Our target was the bacterial large ribosomal subunit protein bL21: MYAIIETGGKQLKVEEGQSIYVEKVDAADGENVTFDKVLVVGGDETKVGAPYVDGATVTASVDKQGRQQKITVFKYKPKKNYKRKQGHRQPYTKLTVDKINA

We began with this antibody Fv: VH: QVQLVQSGAEVKKPGASVKVSCKASGYDITDHNMHWVRQAPGQGLEWVGWINTFRGKTFYAQKFRGRVTMTRDTSISTAYMELSRLRSDDTAVYYCARMLGRVVVRAYIFDPWGRGTLVTVSS VL: QAVLTQPPSVSGAPGQRVTISCTGSSSDDIGGKYVHWYQQLPGTAPKLLIYENNKRASGVPDRFSGSKSGTSASLAITGLQAEDEADYYCQSSDSSGRDAVFGGGTQLTVL

Predicted complex (target, then binder):
């Protein structure tokens, strides 16, 4: 059984026991969090929301808070052979999916 | 309806331990952290800590670390708080409270609360 | 343990408006944090009134409202009724975000 959830303006397919990385959620390590924007619950019978499946939730436990590795933004100007690097680190929350409640 | 039903009042002597129970009905206890809050007679609310009822991980306010233990038995939808080495100033009503955990939780939201368990510590 | 500051008591006549303030200390200010409010009727458990600064819990009359400006939060009760006589607590988190922190409580008397 899987679910598709919406968080941080993104859609994410999740399964129970899975580690997932989401946009930063303000919660302490070990806290329970609930995703109530469930677009799809898939399995033997698939439920599709309009836009959300009524009464469906996904619960997870916070593993840690972190920041992504730097991404290098490469700007290139061919006529002048110009190259420039920029770094950026996006905050994230690592979670373990506990339950999909359909 | 969601309810939290707590065990009855207790009278203890200094140095003893007490274990308060909190039975959840109307929801799956493993979907939400359970918090404990106490209130001494005529005083305000004091947060004790939480248990993640799915994983069993706990977090305690500094004042109670070393004396409090929070557990759960998910098969009977029940959370527990045990406080050891009781002193007279531990006399209080002890509440369990369900945390509402949404993705955008910025602080702990408590709904509902149990009716409380009076623990009296006297010689 | 950190405590949010509330007036110890307020009073008002039936039909009047009262407000209850809630402020943090300089080390535990509530700027950038959510504030929640609870009502505790005599001899009962606390009940959620207002969450996330200004959202009413289910079943709470619209004469209860919350607001937050900078480091100060406020609960307002309009059309004061006898059944509003209770203790009121604000609640937020500490500077680490790990501990829940309550105000000292405000006893509301309806005259």
């Amino acid at each position: 059984m899987y679910a598709i959830i919406e968080t941080g303006g993104k859609q994410l397919k999740v399964e129970e026991g899975q580690s997932i990385y989401v946009e930063k959620v303000d919660a302490a390590d070990g806290e329970n969090v609930t995703f109530d924007k469930v677009l799809v619950v898939g399995g033997d019978e698939t439920k599709v929301g309009a836009p959300y499946v009524d009464g469906a939730t996904v619960t997870a436990s916070v593993d840690k808070q972190g920041r992504q590795q730097k991404i290098t933004v490469f700007k290139y100007k061919p006529k002048k052979n110009y190259k420039r690097k920029q770094g950026h680190r996006q905050p994230y929350t690592k979670l373990t999916v506990d339950k999909i409640n359909a | 309806q969601v309810q939290l039903v707590q065990s009855g009042a207790e009278v203890k002597k200094p140095g003893a331990s007490v274990k308060v129970s909190c039975k959840a009905s109307g929801y799956d206890i493993t979907d939400h952290n359970m918090h404990w809050v106490r209130q001494a007679p005529g005083q305000g609310l004091e947060w004790v800590g939480w248990i993640n009822t799915f994983r069993g991980k706990t977090f305690y306010a500094q004042k109670f670390r070393g004396r409090v233990t929070m557990t759960r038995d998910t098969s009977i939808s029940t959370a527990y708080m045990e406080l050891s080495r009781l002193r007279s100033d531990d006399t209080a009503v002890y509440y369990c409270a369900r945390m509402l955990g949404r993705v955008v939780v910025r602080a702990y939201i408590f709904d509902p609360w149990g009716r409380g368990t009076l623990v009296t510590v006297s010689s | 343990q950190a405590v949010l500051t509330q007036p110890p008591s307020v009073s008002g006549a039936p039909g009047q408006r009262v407000t209850i303030s809630c402020t943090g200390s300089s080390s535990d200010d509530i700027g950038g944090k959510y504030v929640h409010w609870y009502q505790q009727l005599p001899g009962t458990a606390p009940k959620l009134l207002i969450y996330e600064n200004n959202k009413r819990a289910s079943g709470v009359p619209d004469r209860f409202s919350g607001s937050k400006s900078g480091t100060s939060a406020s609960l307002a009760i309009t059309g004061l009724q006898a059944e509003d006589e209770a203790d009121y607590y604000c609640q937020s988190s500490d500077s680490s975000g790990r501990d829940a922190v309550f105000g000292g409580g405000t006893q509301l008397t309806v005259l």

Let me show you the site, with residues numbered sequentially along each chain. It spanned several target strands and their adjoining loops, and it was rich in acidic residues. Heavy-chain D28, T30 and D31, in CDR-H1, gathered around target K99. In CDR-H2, heavy-chain W50 and N52 lay against target G30, while heavy-chain F54 and R55 met target D98. In CDR-H3, heavy-chain V103 rested against target V25 and F35 and paired its backbone with that of target T34.

Every structure and outcome here was computed, and none was measured.

## Variant 1: Glycine to arginine

Following heavy-chain G101→R, the complex showed improved predicted binding, and this variant became the current lead. The CDR-H3 glycine had only grazed target T34. Arginine formed a salt bridge with target E31, lay against A27 and V33, and hydrogen-bonded to the D26 backbone, while its own backbone paired with target T34. A long, positive side chain apparently suited this acidic stretch.

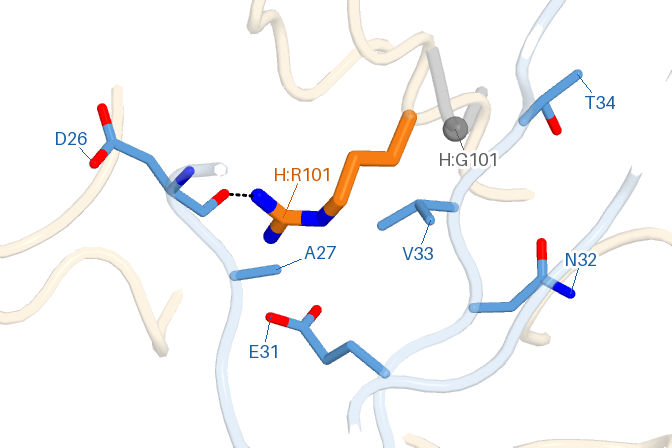
Heavy-chain G101→R near target D26, E31 and T34, with the old residue gray, the new one orange and the target's residues blue. These views use one predicted model apiece and draw its polar contacts as dashes; the discussion ignores those that don't recur across predictions.

## Variant 2: Leucine at 101

Predicted affinity for the heavy-chain R101→L variant went down. Leucine touched target T34, but the salt bridge to E31 and the hydrogen bonds to D26 and T34 disappeared. Hydrophobic bulk seemed a poor substitute for those polar interactions, so arginine stayed.

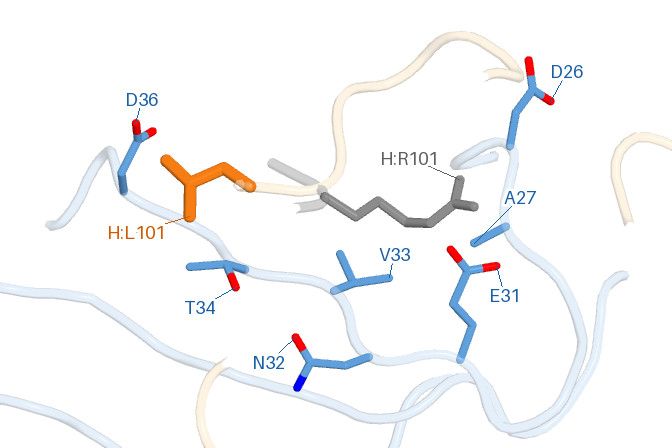
Heavy-chain R101→L beside target D26, E31 and T34.

## Variant 3: CDR-H1 and CDR-H3

The predicted effect of heavy-chain D28→I + T30→Y + R102→S on binding, judged against the current lead, was a large reduction. Consider target K99: it lost its salt bridges to heavy-chain D28 and D31 and its hydrogen bond to heavy-chain T30. The new tyrosine leaned on that lysine, both it and the isoleucine reached target N101, and the serine settled against target T34. Dismantling the polar cluster was a plausible cause, although no replacement was tested alone.

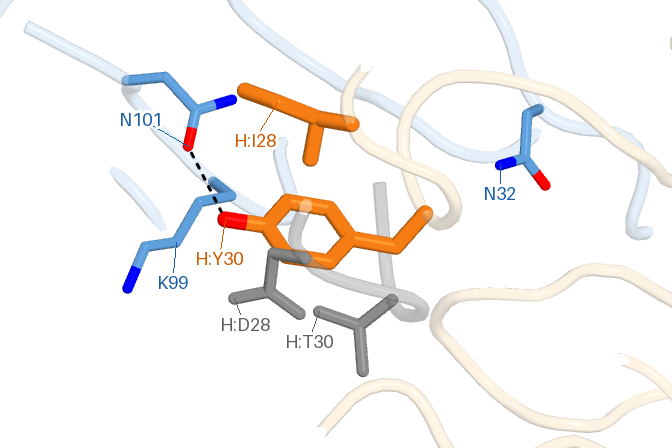
Heavy-chain D28→I + T30→Y with target N32, K99 and N101.

## Variant 4: CDR-H3 and CDR-L3

Following heavy-chain V104→T + light-chain S93→Y + R98→K, the complex showed improved computed binding, and all three replacements entered the current lead. Threonine only brushed target K37, where valine had sat more closely. Light-chain position 93 had no lasting target contact before or after, and light-chain K98 lay against target A28 just as arginine had. The contacts did not explain the gain, and we cannot credit any single replacement.

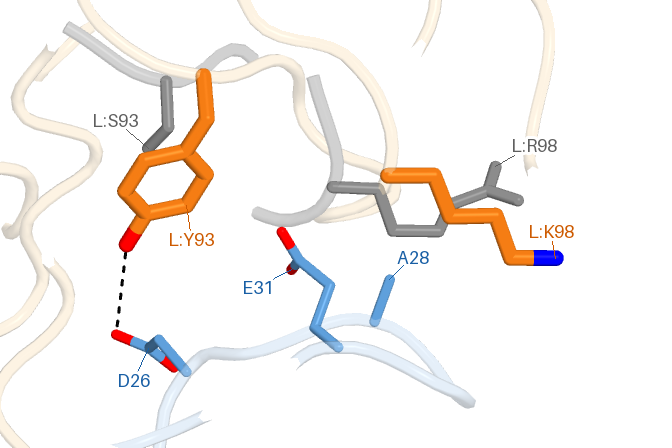
Light-chain S93→Y + R98→K with target D26, A28 and E31.

## Variant 5: CDR-H1 and CDR-H2

Predicted affinity for the heavy-chain D31→Y + W50→N + N52→K variant fell sharply. No reliable pose emerged, so I can only tell you what was removed. The aspartate had bonded to target N32, K99 and N101, the tryptophan had covered target G30 and E31, and the asparagine had hydrogen-bonded to target G30 and S61. Losing these together may have left the loops without enough anchorage.

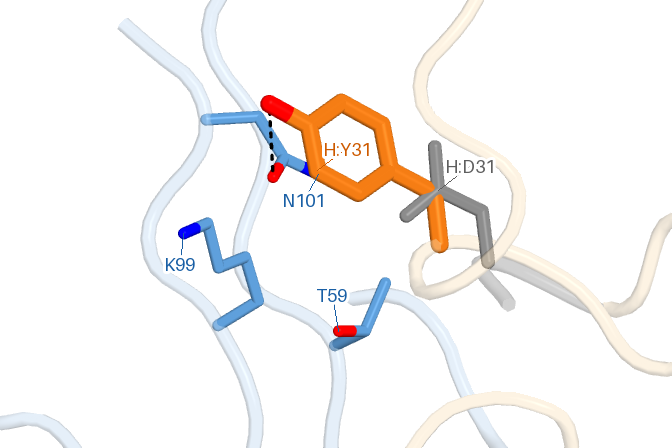
Heavy-chain D31→Y with target T59, K99 and N101.

## Variant 6: Larger side chains

The computed effect of heavy-chain V103→M + T104→Q + light-chain G97→I on binding was about neutral, and the current lead stood. Methionine kept valine's contacts, including the backbone bond to target T34. Glutamine reached the target E6 backbone and lay along K37, while isoleucine found no steady partner. Target D26 gained a hydrogen bond from light-chain S95 but lost a salt bridge with heavy-chain R106. Gains and losses may have cancelled.

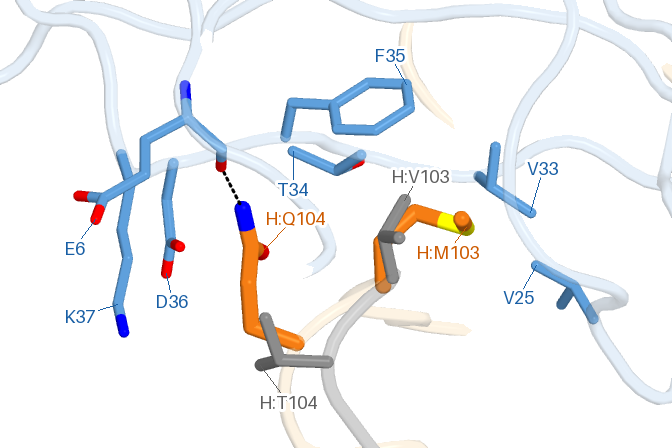
Heavy-chain V103→M + T104→Q among target E6, V25, T34, F35 and K37.

## Variant 7: Tryptophan at 54

Following heavy-chain F54→W, the complex showed severely impaired predicted binding. Like phenylalanine, this CDR-H2 tryptophan rested on target D98 and K99, and it even added a hydrogen bond to D98. Elsewhere, light-chain K98 lost touch with target A28. Those changes hardly accounted for so large a drop; perhaps the bigger ring fitted awkwardly.

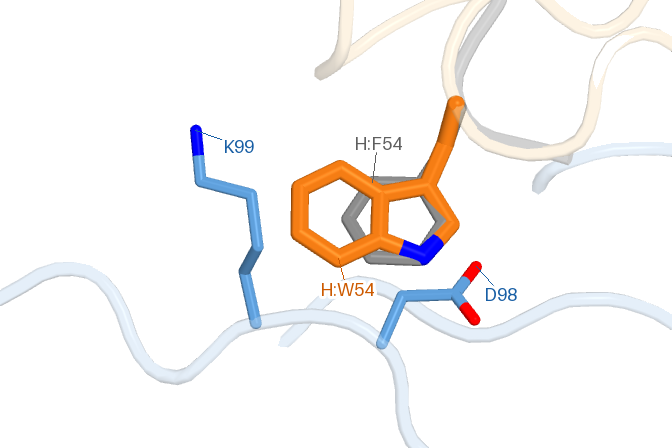
Heavy-chain F54→W against target D98 and K99.

## Variant 8: Aspartate at 33

Predicted affinity for the heavy-chain N33→D variant went up, making it the current lead. You might have expected otherwise, because this put a negative CDR-H1 residue close to target E31. Yet aspartate kept the hydrogen bond to the target N32 backbone and nestled against E31 and N32. Heavy-chain T104 also gained a hydrogen bond to target D36, while heavy-chain R101 let go of target D26 and A27. The closer fit may have outweighed the repulsion.

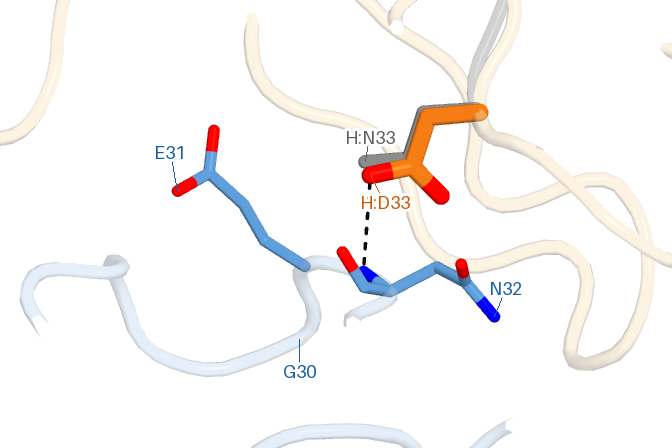
Heavy-chain N33→D next to target G30, E31 and N32.

## Variant 9: Leucine at 110

Judged against the current lead, heavy-chain F110→L reduced predicted binding. Neither side chain made sustained contact with the target, so the interface offered no explanation. One possibility is that phenylalanine supported the base of CDR-H3 from within the antibody.

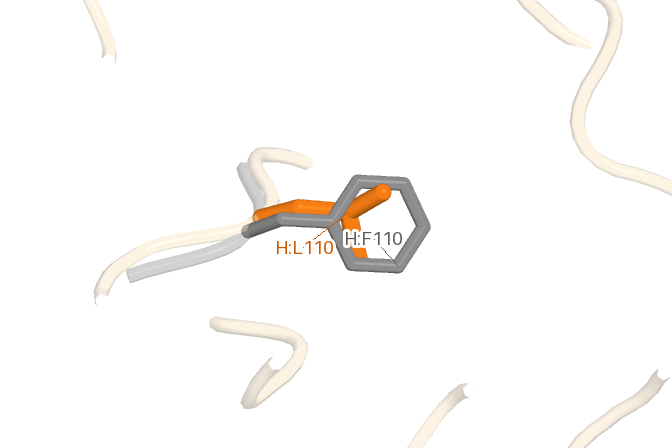
Heavy-chain F110→L, with no target residue close enough to draw.

## Variant 10: Phenylalanine at 29

Following heavy-chain I29→F, the complex showed impaired modelled binding. This CDR-H1 position had no steady target partner in either form. Heavy-chain D31 picked up a contact with target T59, and heavy-chain T104 lost its hydrogen bond to target D36. Any effect was presumably indirect, perhaps through a ring that altered how the loop sat.

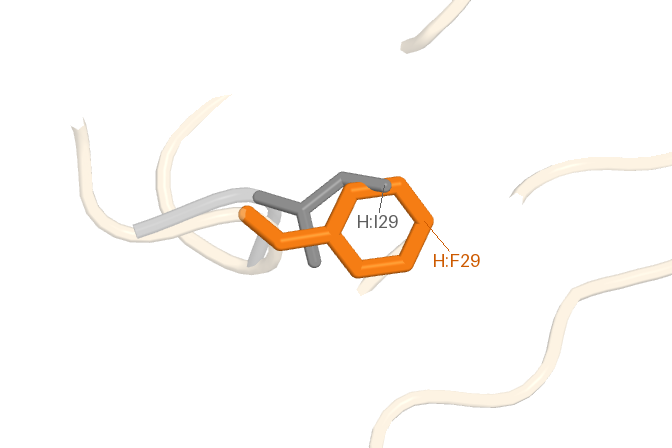
Heavy-chain I29→F, with no target residue near enough to appear.

## Variant 11: Leucine at 103

Predicted affinity for the heavy-chain V103→L variant dropped steeply. Leucine still lay against target V25, V33 and F35, but the backbone hydrogen bond to T34 was gone. Heavy-chain R101 regained its contacts with target D26 and A27, without rescuing the outcome. Recall that methionine had kept the backbone bond in a roughly neutral variant, albeit alongside other replacements. That suggested a problem with leucine's branching and the backbone pairing more than with size.

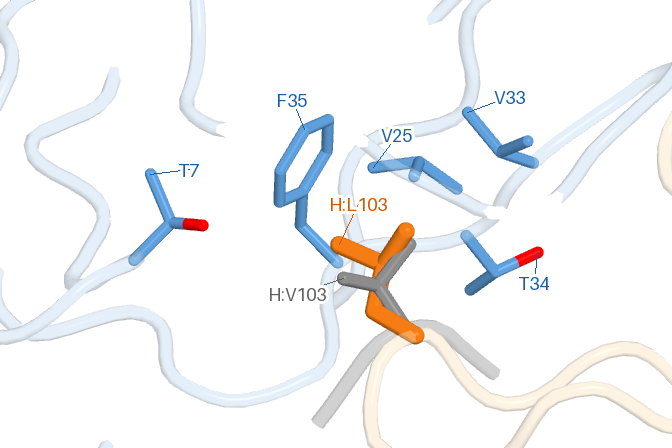
Heavy-chain V103→L among target V25, V33, T34 and F35.

## Variant 12: Charges in CDR-H3

The expected effect of heavy-chain R101→K + R102→E + Y108→H on binding was a large reduction. Lysine preserved the salt bridge to target E31 and the backbone pairing with T34, but lacked arginine's hydrogen bond to the target N32 backbone. Glutamate brought a negative charge near target D36, histidine only skimmed target D26, and the pose shifted. Repulsion may have contributed, although the replacements could not be separated.

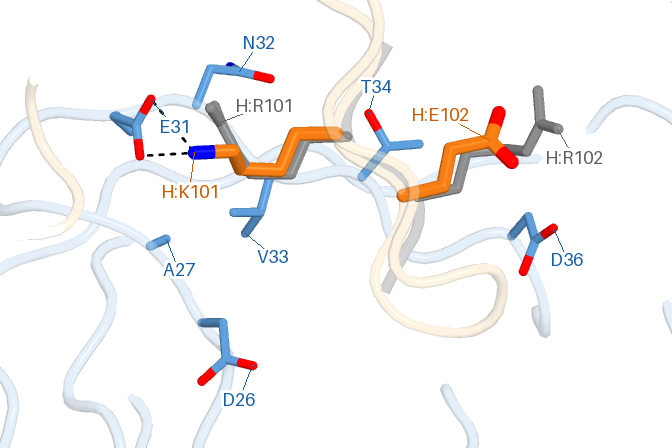
Heavy-chain R101→K + R102→E with target E31, N32, T34 and D36.

## Variant 13: Rearranging the aromatics

Following heavy-chain D31→W + W50→N + N52→Y, the complex showed greatly impaired predicted binding. The antibody could not be placed with confidence, so its new contacts were unknown. The original residues had supplied a salt bridge to target K99 and hydrogen bonds to target G30, E31, N32, S61 and N101. As in variant 5, the trio seemed important, though the W50→N replacement common to both might have driven both results.

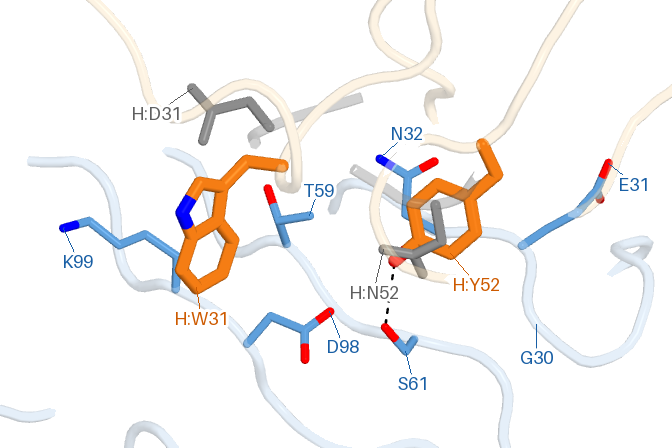
Heavy-chain D31→W + N52→Y with target G30, N32, S61 and K99.

## Variant 14: Glycine at 101

Predicted affinity for the heavy-chain R101→G variant went far down, and no dependable pose remained. Restoring glycine removed the side chain that had paired with target E31, lain against V33 and reached toward N32. Because this replacement came alone, it was good evidence that the modelled interface still depended on arginine.

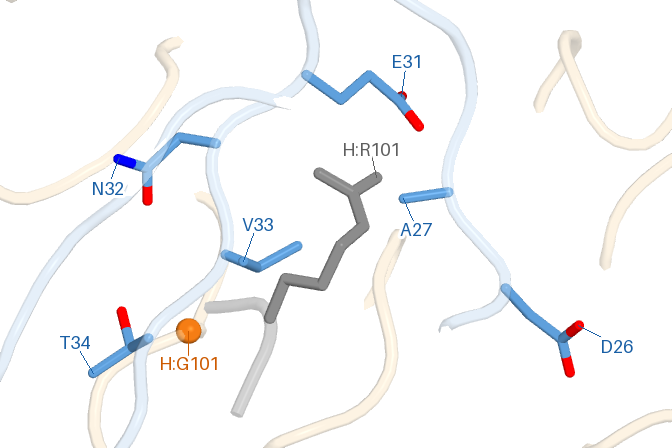
Heavy-chain R101→G laid onto the earlier design's pose, with target E31, N32, V33 and T34.

## Variant 15: Leucine in CDR-L3

The predicted effect of light-chain G97→L on binding was essentially neutral. Glycine had made glancing contact with target A28 and E31. Leucine held no steady contact, although light-chain Y93 now touched target D26. This peripheral position seemed to tolerate bulk without profiting from it, and the current lead kept glycine.

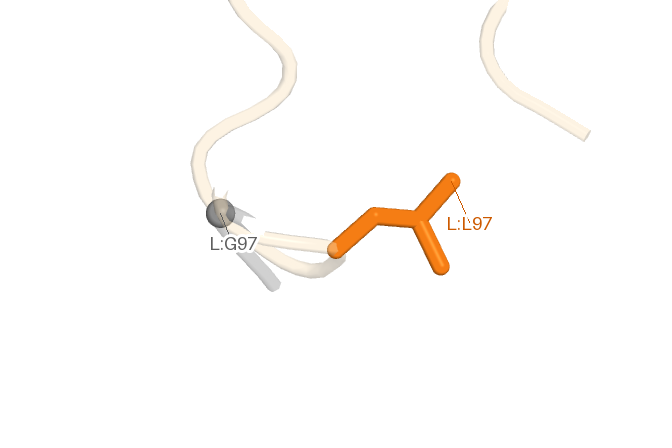
Light-chain G97→L, with no target residue within drawing range.

## Variant 16: Serine in CDR-L1

Following light-chain G32→S, the complex showed roughly unchanged computed binding. Neither residue engaged the target consistently, so the added hydroxyl probably had nothing there to bond with. The replacement was not carried forward.

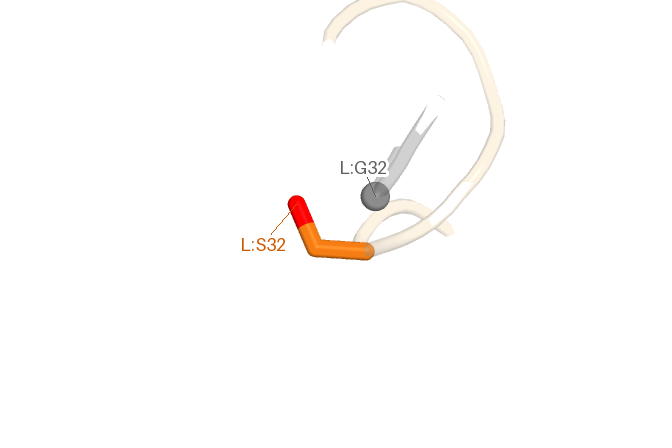
Light-chain G32→S, with no target residue close enough to show.

## What this target wanted

The best design was variant 8, which carried heavy-chain N33→D + G101→R + V104→T and light-chain S93→Y + R98→K. Its predicted binding was far better than the start's, and its interface was modelled with confidence.

Here is its sequence: VH: QVQLVQSGAEVKKPGASVKVSCKASGYDITDHDMHWVRQAPGQGLEWVGWINTFRGKTFYAQKFRGRVTMTRDTSISTAYMELSRLRSDDTAVYYCARMLRRVTVRAYIFDPWGRGTLVTVSS VL: QAVLTQPPSVSGAPGQRVTISCTGSSSDDIGGKYVHWYQQLPGTAPKLLIYENNKRASGVPDRFSGSKSGTSASLAITGLQAEDEADYYCQSYDSSGKDAVFGGGTQLTVL

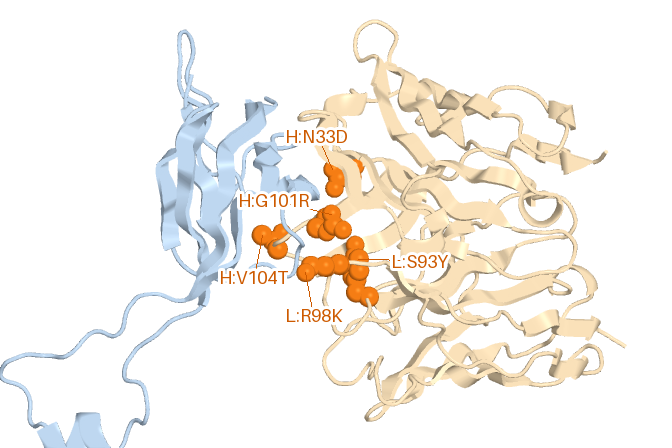
The whole final complex, with the target pale blue, the binder pale orange and the side chains that differ from the start as orange spheres.

So what should you take home? The predictions favored an interface carried by the heavy chain, with CDR-H3 pairing backbone to backbone with target T34. They preferred arginine at heavy-chain 101, reaching target E31, over leucine or glycine. At heavy-chain 103 they favored a hydrophobic side chain that covered target V25, V33 and F35 while preserving that pairing. Valine did so, methionine was tolerated in combination, and leucine was heavily penalized.

They also favored keeping the acidic and polar cluster of heavy-chain D28, T30 and D31 around target K99, along with aromatic W50 and polar N52 of the heavy chain near target G30, although that evidence came from grouped replacements. Single replacements supported aspartate over asparagine at heavy-chain 33, and phenylalanine over tryptophan at heavy-chain 54.

Finally, the predictions argued against heavy-chain I29→F and F110→L, even without direct target contact, and more tentatively against an acid at heavy-chain 102, near target D36. Light-chain positions 32 and 97 accepted what was tried, with no clear predicted gain.